Q: The target is nitric oxide dioxygenase from Bacteroidota.

Target sequence: MPITFISGGVGVTPLISMLQSLSFDKPSQPLTWVHPCRNQTVHAFKEDVKSMAENNPDLSQHIFYDALTEKDEKDGVLQGPLDLNKIEAFPKESQYYICGPAGFIAQQHKELIAKGVPGDAISFEEFGPQLLNLN

Starting minibinder: HPLDRRRRAREILRRIRRKADALLRRVKTLSRRDAQALLRRVFRQMAYLAGEIDDEEFEEEAMAMMAAVFRAVRRIVRRRRRR

The predicted pose of the binder on its target:
């Protein structure tokens, strides 16, 4: 079963740790990494995902920059904001993990539903105050 | 007030750094799977803290710190596996 990660803002951080674990533990796992950001200077984990993709041929990336240069476009980066309709072969048979600000999560969930993705195939990687409690 | 926002952002960054330092100490003695599980848990905590930063420059600094920690954990785990 393919897995697709869709991250926004600081939400990229929990998802990169999941991506790393899966890339290592399941090297033939079909994985898709979707990340929008402002430009290449704030593209979090750019080299880390590139390195994982070099060792996992089934890892695909779809990166969006708000401030896209010609060089970025030649490197395969897409014009932001994030638009799932620009992603070719968007399979409904994937598990989806979305993490980011609440508005980002709501928008991407809505877009996935509109594309026919079953609601039970969409998960949100949560973080919140309960993770800081205790403890 | 802008100075209060910057002070709070620096306090949050210090909390993130403390979590990063503790993580880096613990992963040195963990299996790869346990180190990855701990990284995921700590990263969720750090992401929550970074999301509380009300200042774009400090938020970007927090993200850069988390990226550096990510790479450091990967390097530590890789060195153990080669032995």
């Amino acid at each position: 079963m393919p897995i697709t990660f869709i991250s926004g803002g600081v939400g990229v951080t929990p998802l990169i740790s999941m991506l790393q674990s899966l890339s290592f533990d399941k090297p033939s796992q079909p994985l898709t990494w979707v990340h929008p950001c402002r430009n290449q200077t704030v593209h979090a984990f750019k080299e880390d995902v590139k390195s994982m993709a070099e060792n996992n041929p089934d890892l695909s990336q779809h990166i969006f920059y708000d401030a896209l240069t010609e060089k970025d476009e030649k490197d395969g980066v897409l014009q932001g904001p994030l638009d799932l309709n620009k992603i070719e072969a968007f399979p409904k048979e994937s598990q989806y993990y979305i993490c980011g600000p609440a508005g980002f999560i709501a928008q991407q969930h809505k877009e996935l539903i509109a594309k026919g993705v079953p609601g039970d195939a969409i998960s949100f990687e949560e973080f919140g105050p309960q993770l800081l409690n205790l403890n | 007030h802008p100075l209060d926002r910057r002070r709070r952002a620096r306090e949050i960054l210090r909390r993130i750094r403390r979590k990063a330092d503790a993580l880096l100490r613990r992963v040195k003695t963990l299996s790869r799977r346990d180190a990855q599980a701990l990284l995921r848990r700590v990263f969720r905590q750090m992401a929550y803290l970074a999301g509380e930063i009300d200042d774009e420059e400090f938020e970007e600094e927090a993200m850069a710190m988390m990226a550096a920690v990510f790479r450091a954990v990967r390097r530590i785990v890789r060195r153990r596996r080669r032995r």

A: All structures and binding changes here are a model's predictions for each mutant, not measurements.

Q: What does L39Q, in the binder's second helix, do?

A: It is predicted to be tolerated, without any gain. Leucine rests against target S17, whereas glutamine only grazes S17 and Q20. The starting design stays.

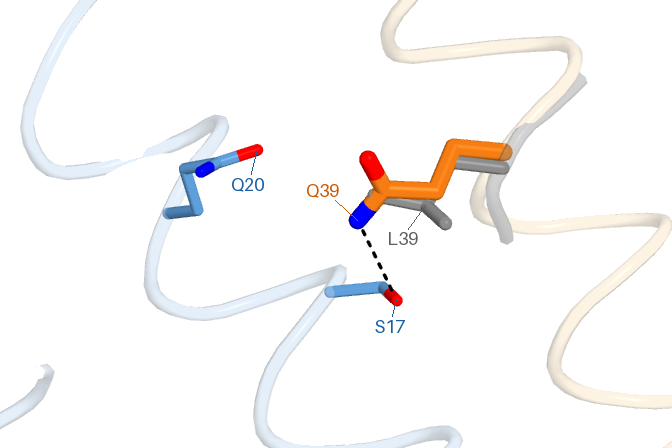
L39Q beside target S17 and Q20, with the old side chain gray, the new one orange and target residues blue. Here and below, any dashes link polar atoms that lie close in one sampled model; the text counts only contacts that most of the models share.

Q: And R44S, on the same helix?

A: This mutant scores below the starting design. Arginine forms a salt bridge with target E125 and touches P14 and L131, while serine, probably too short, holds no lasting contact. Binder R32 and R40 also lose their salt bridges, and the substitution is dropped.

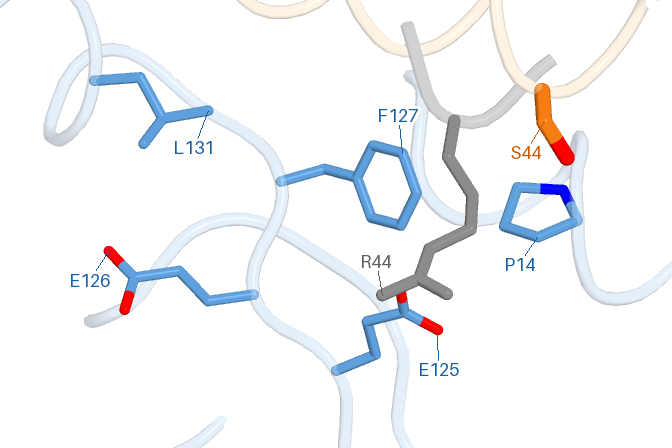
R44S with target P14, E125 and L131.

Q: What if L39Q is combined with M66A, in the third helix?

A: The pair is predicted to improve binding and becomes the best design so far. Q39 now hydrogen-bonds to target S17 and Q20. Where methionine leaned on target T13, alanine just brushes T13 and F45. Since L39Q alone makes no difference, M66A seems to matter, by itself or by letting the glutamine settle into place.

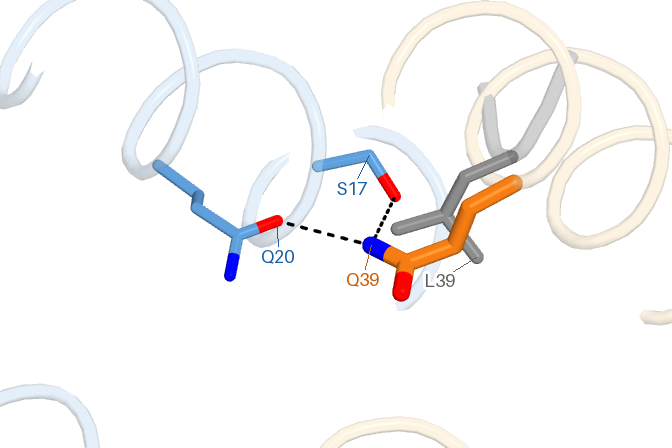
L39Q in the double mutant, with target S17 and Q20.

Q: How does adding R40H in the second helix fare?

A: It is predicted to be advantageous and is carried forward. Arginine touches target S17 and hydrogen-bonds to S21; histidine hydrogen-bonds to S17 and lies against P14 and M18. A compact, largely neutral side chain may suit this partly nonpolar patch better.

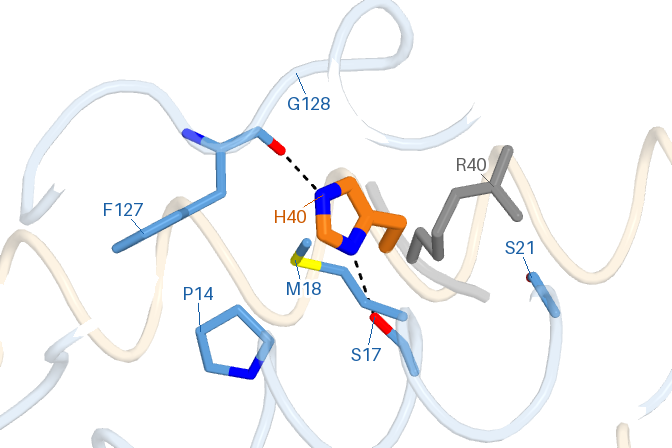
R40H among target P14, S17, M18 and S21.

Q: What about M63I, in the third helix?

A: Predicted affinity is higher, so I63 joins Q39, H40 and A66 in the best design so far. Methionine spreads over target V10, V12, T13 and F45, while isoleucine keeps only V10. However, binder Q36, E60 and A67 gain contacts with target Q20, V42 and F45, respectively. The shorter, stiffer residue may help the surrounding helices seat.

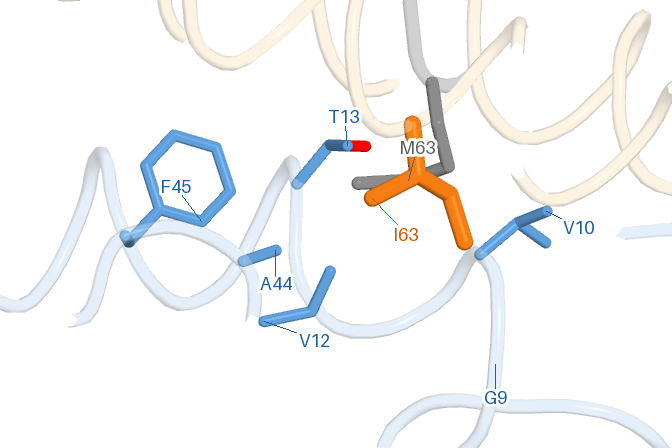
M63I with target V10, V12, T13 and F45.

Q: Does R80V, late in that helix, matter?

A: Predicted binding is essentially unchanged, and the substitution is not kept. Neither side chain has a stable contact with the target.

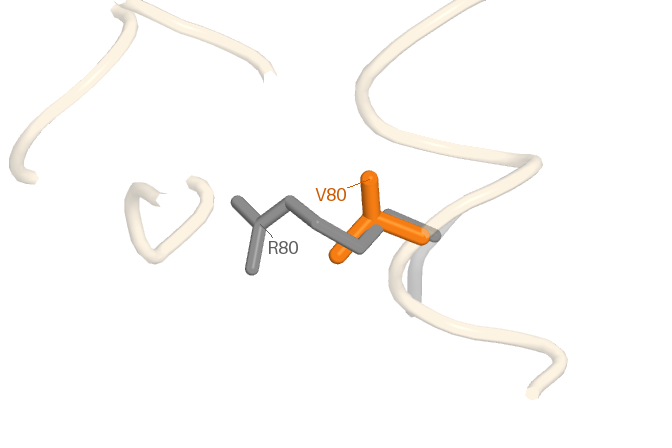
R80V, with no target residue near enough to draw.

Q: What happens with R32Q and Q45E together, both in the second helix?

A: They are predicted to destabilize the complex and are left out. Q32 still touches target F24 but loses arginine's salt bridge to D25, and binder H40 loses its hydrogen bonds. Binder position 45 has no persistent contact before or after. The lost charge pair is a plausible cause, though the two substitutions are not separated.

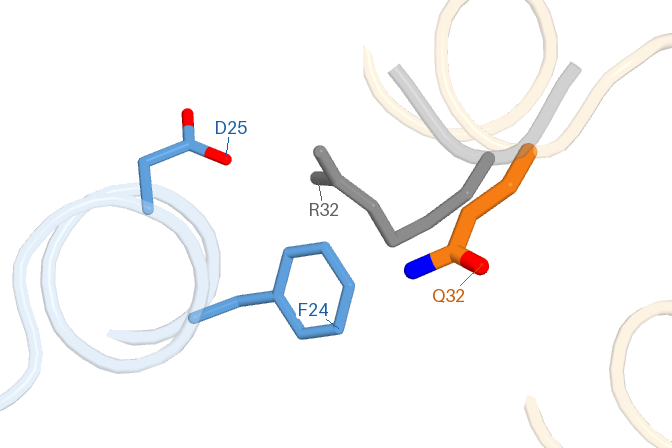
R32Q beside target F24 and D25.

Q: And H40L with F70L, one on each of those helices?

A: This mutant scores about level with the best design so far, which stays. L40 keeps target P14 and M18 and has a backbone hydrogen bond with S17, suggesting that histidine's ring is not essential. L70 retains phenylalanine's contacts with target I16, Q20, F45 and D48, giving up M52. Leucine appears to cover much the same surface at both sites, although opposing effects could cancel.

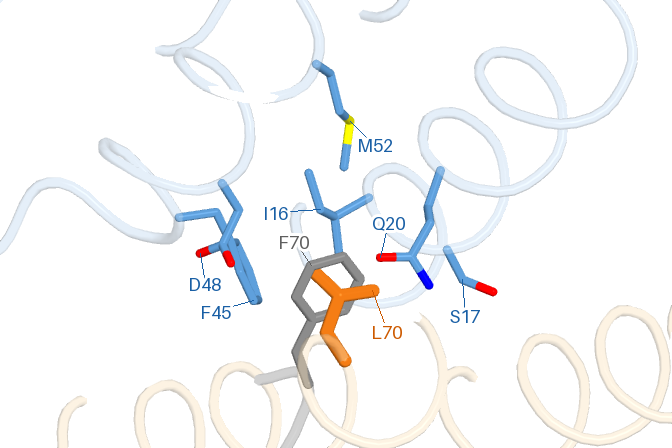
F70L with target I16, Q20, F45, D48 and M52.

Q: What does R83Q do at the binder's C-terminus?

A: It is predicted to be neutral and is not adopted. This loop position does not engage the target steadily as either residue.

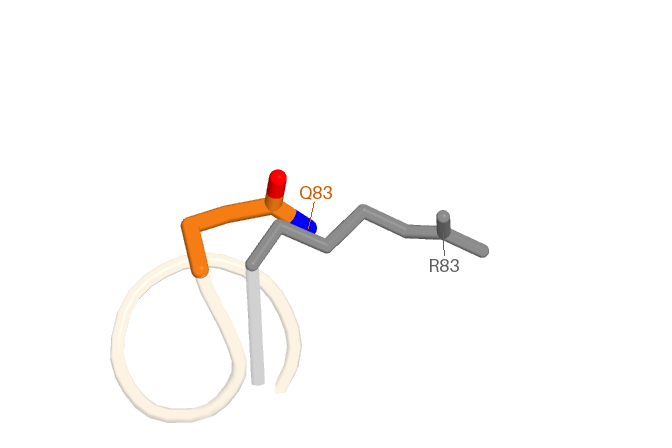
R83Q, with no target residue within drawing range.

Q: How about E59Q, in the third helix?

A: Predicted affinity hardly moves, so E59 remains. Glutamine meets target V10 just as glutamate does, which suggests that this nonpolar contact has no need of the negative charge.

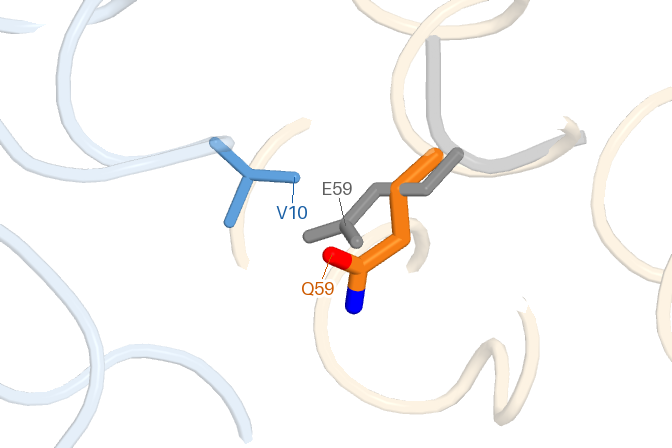
E59Q next to target V10.

Q: And E59R together with A66L?

A: That combination is predicted to be severely damaging and is discarded. R59 loses hold of target V10, while L66 touches T13 as alanine did. Binder F43 loses its backbone hydrogen bond with target T13, and binder H40 its bond to the backbone of target P14. Extra bulk at 66 may displace the neighbouring helix, which would fit the earlier gain with M66A, but arginine could share the blame.

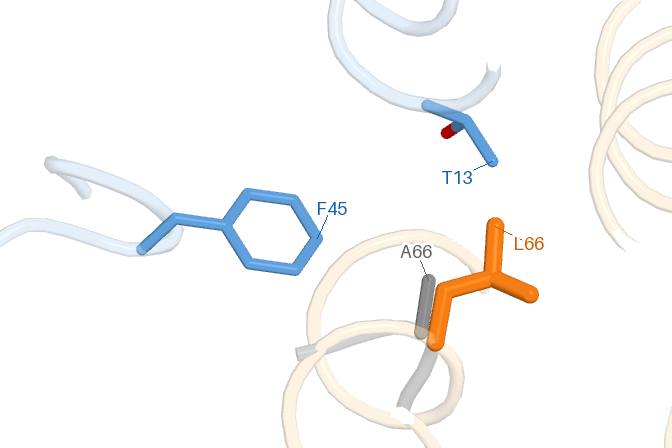
A66L with target T13 and F45.

Q: What comes of F43L, in the second helix?

A: It is predicted to impair binding, so F43 stays. Phenylalanine spans target T13 and I16, with a backbone hydrogen bond to T13. Leucine still touches T13 but loses both that bond and I16. The larger ring probably fills this space more completely.

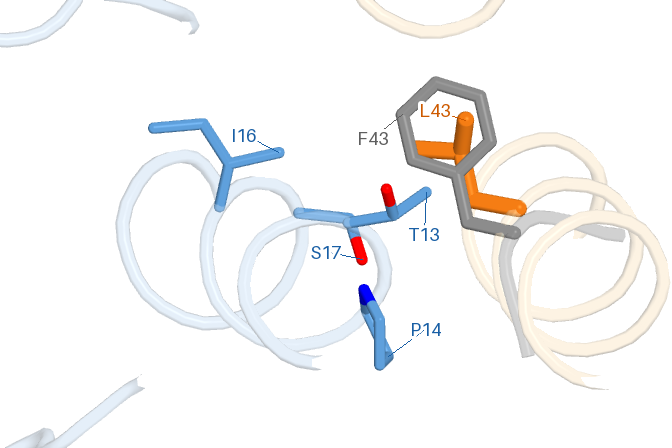
F43L among target T13, P14, I16 and S17.

Q: What about R32E?

A: The mutant scores far below the best design so far and is rejected. The salt bridge to target D25 disappears, and contact with F24 becomes marginal. Glutamate likely repels D25, which would explain a steeper drop than in the mutant carrying neutral Q32.

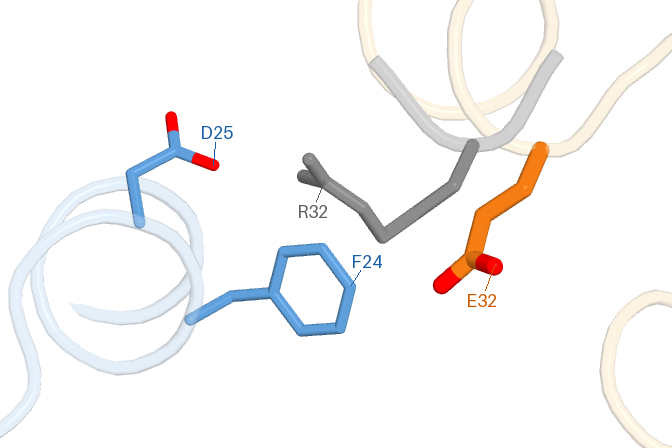
R32E beside target F24 and D25.

Q: How do A47V, in the second helix, and A66P fare together?

A: Predicted affinity is much lower, and neither is kept. Binder A47 sits against target V10, P14 and F127, and binder A66 against target T13. The mutant cannot be placed reliably, so its contacts are unknown. Valine may crowd a tight site and proline may disrupt the third helix, but their effects cannot be told apart.

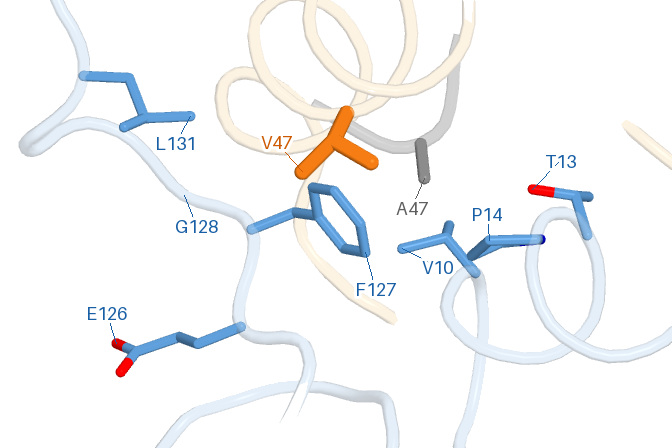
A47V laid onto the earlier design's pose, with target V10, P14 and F127.

Q: And Y48R, in the second helix?

A: It is predicted to be tolerated, though it is not carried forward. Tyrosine lies along target F127 and G128. Arginine keeps F127 and trades G128 for a salt bridge to target E125, apparently an even exchange.

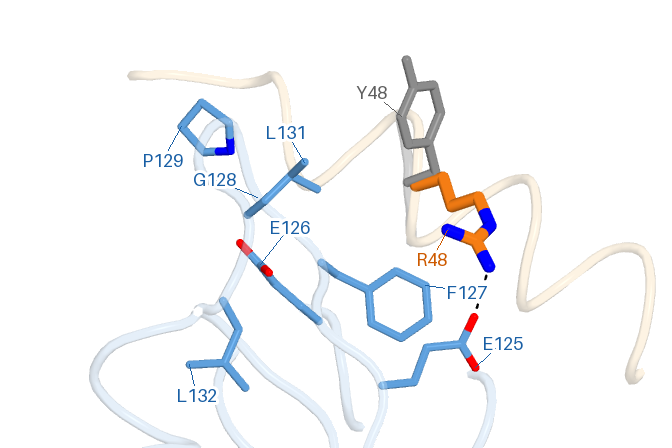
Y48R with target E125, F127 and G128.

Q: What does R33K do, earlier in that helix?

A: It scores about the same as the best design so far, so R33 stays. Arginine's salt bridge to target D25 fades to a glancing contact with lysine. That bridge seems dispensable, perhaps because binder R32 still pairs with the same aspartate.

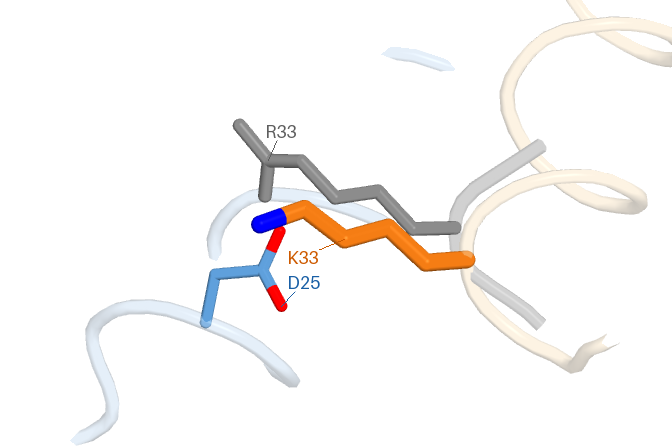
R33K near target D25.

Q: How does F70V compare?

A: It is predicted to destabilize the complex greatly and is set aside. Valine keeps target F45 and D48 but loses I16, Q20 and M52. Leucine, in the tolerated double mutant, still reached I16 and Q20, so valine is probably too short to span this patch.

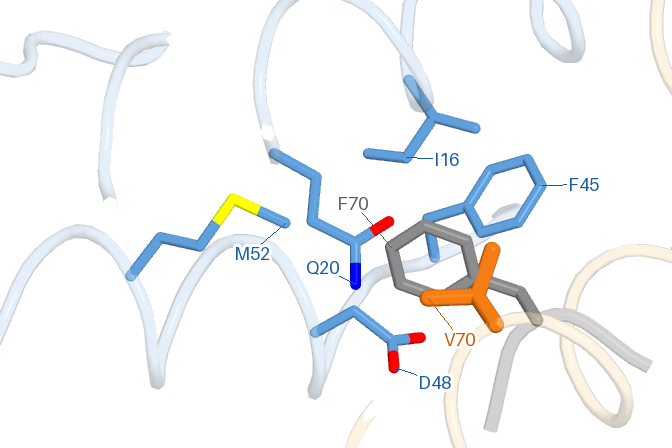
F70V with target I16, Q20, F45, D48 and M52.

Q: And E59K?

A: Predicted binding is about equal, and E59 is retained. Lysine preserves the contact with target V10, although binder E56 loses its salt bridge to target R38. Positive charge at 59 is therefore unlikely, by itself, to explain the drop with E59R and A66L.

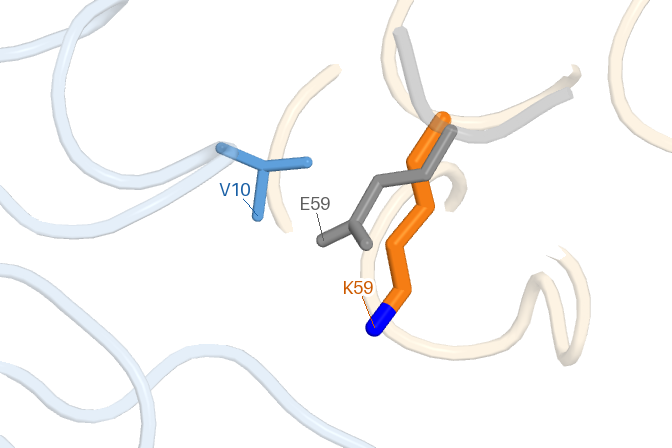
E59K next to target V10.

Q: Which design is best overall?

A: The one carrying L39Q, R40H, M63I and M66A. It scores far above the start, and its interface is predicted with confidence.

Final sequence: HPLDRRRRAREILRRIRRKADALLRRVKTLSRRDAQALQHRVFRQMAYLAGEIDDEEFEEEAIAMAAAVFRAVRRIVRRRRRR

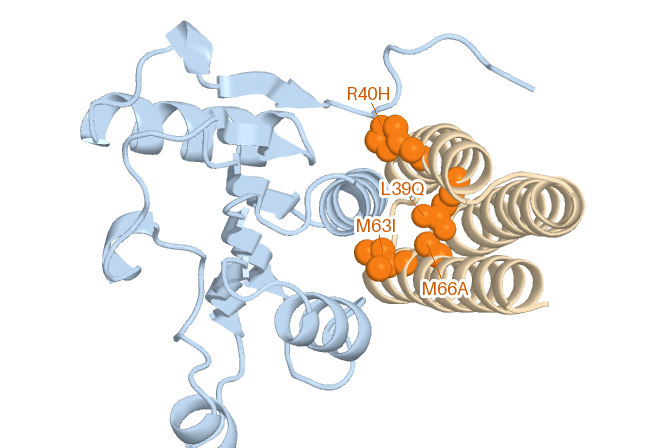
The whole final complex, with the target pale blue, the binder pale orange and side chains that differ from the start as orange spheres.

Q: What does this target want from a binder?

A: The predictions favor two helices covering the target from V10 to S21 and around F45. Binder positions 43 and 70 need large hydrophobic side chains that reach target I16: phenylalanine at both, with leucine a possible alternative at 70. Nearby, compact residues are favored, namely isoleucine at 63, histidine or perhaps leucine at 40, and alanine at 47 and 66, though the evidence for both alanines comes from double mutants. Alongside A66, binder Q39 supplies a hydrogen bond to target Q20.

Around this core, the predictions favor arginines at binder 32 and 44, paired with target D25 and E125. Binder positions 33, 48, 59, 80 and 83 accept the single substitutions tried. The changes to avoid are an acid at 32, a short side chain at 44 or 70, leucine at 43 and, less certainly, added bulk at 47 or 66 or proline within the third helix.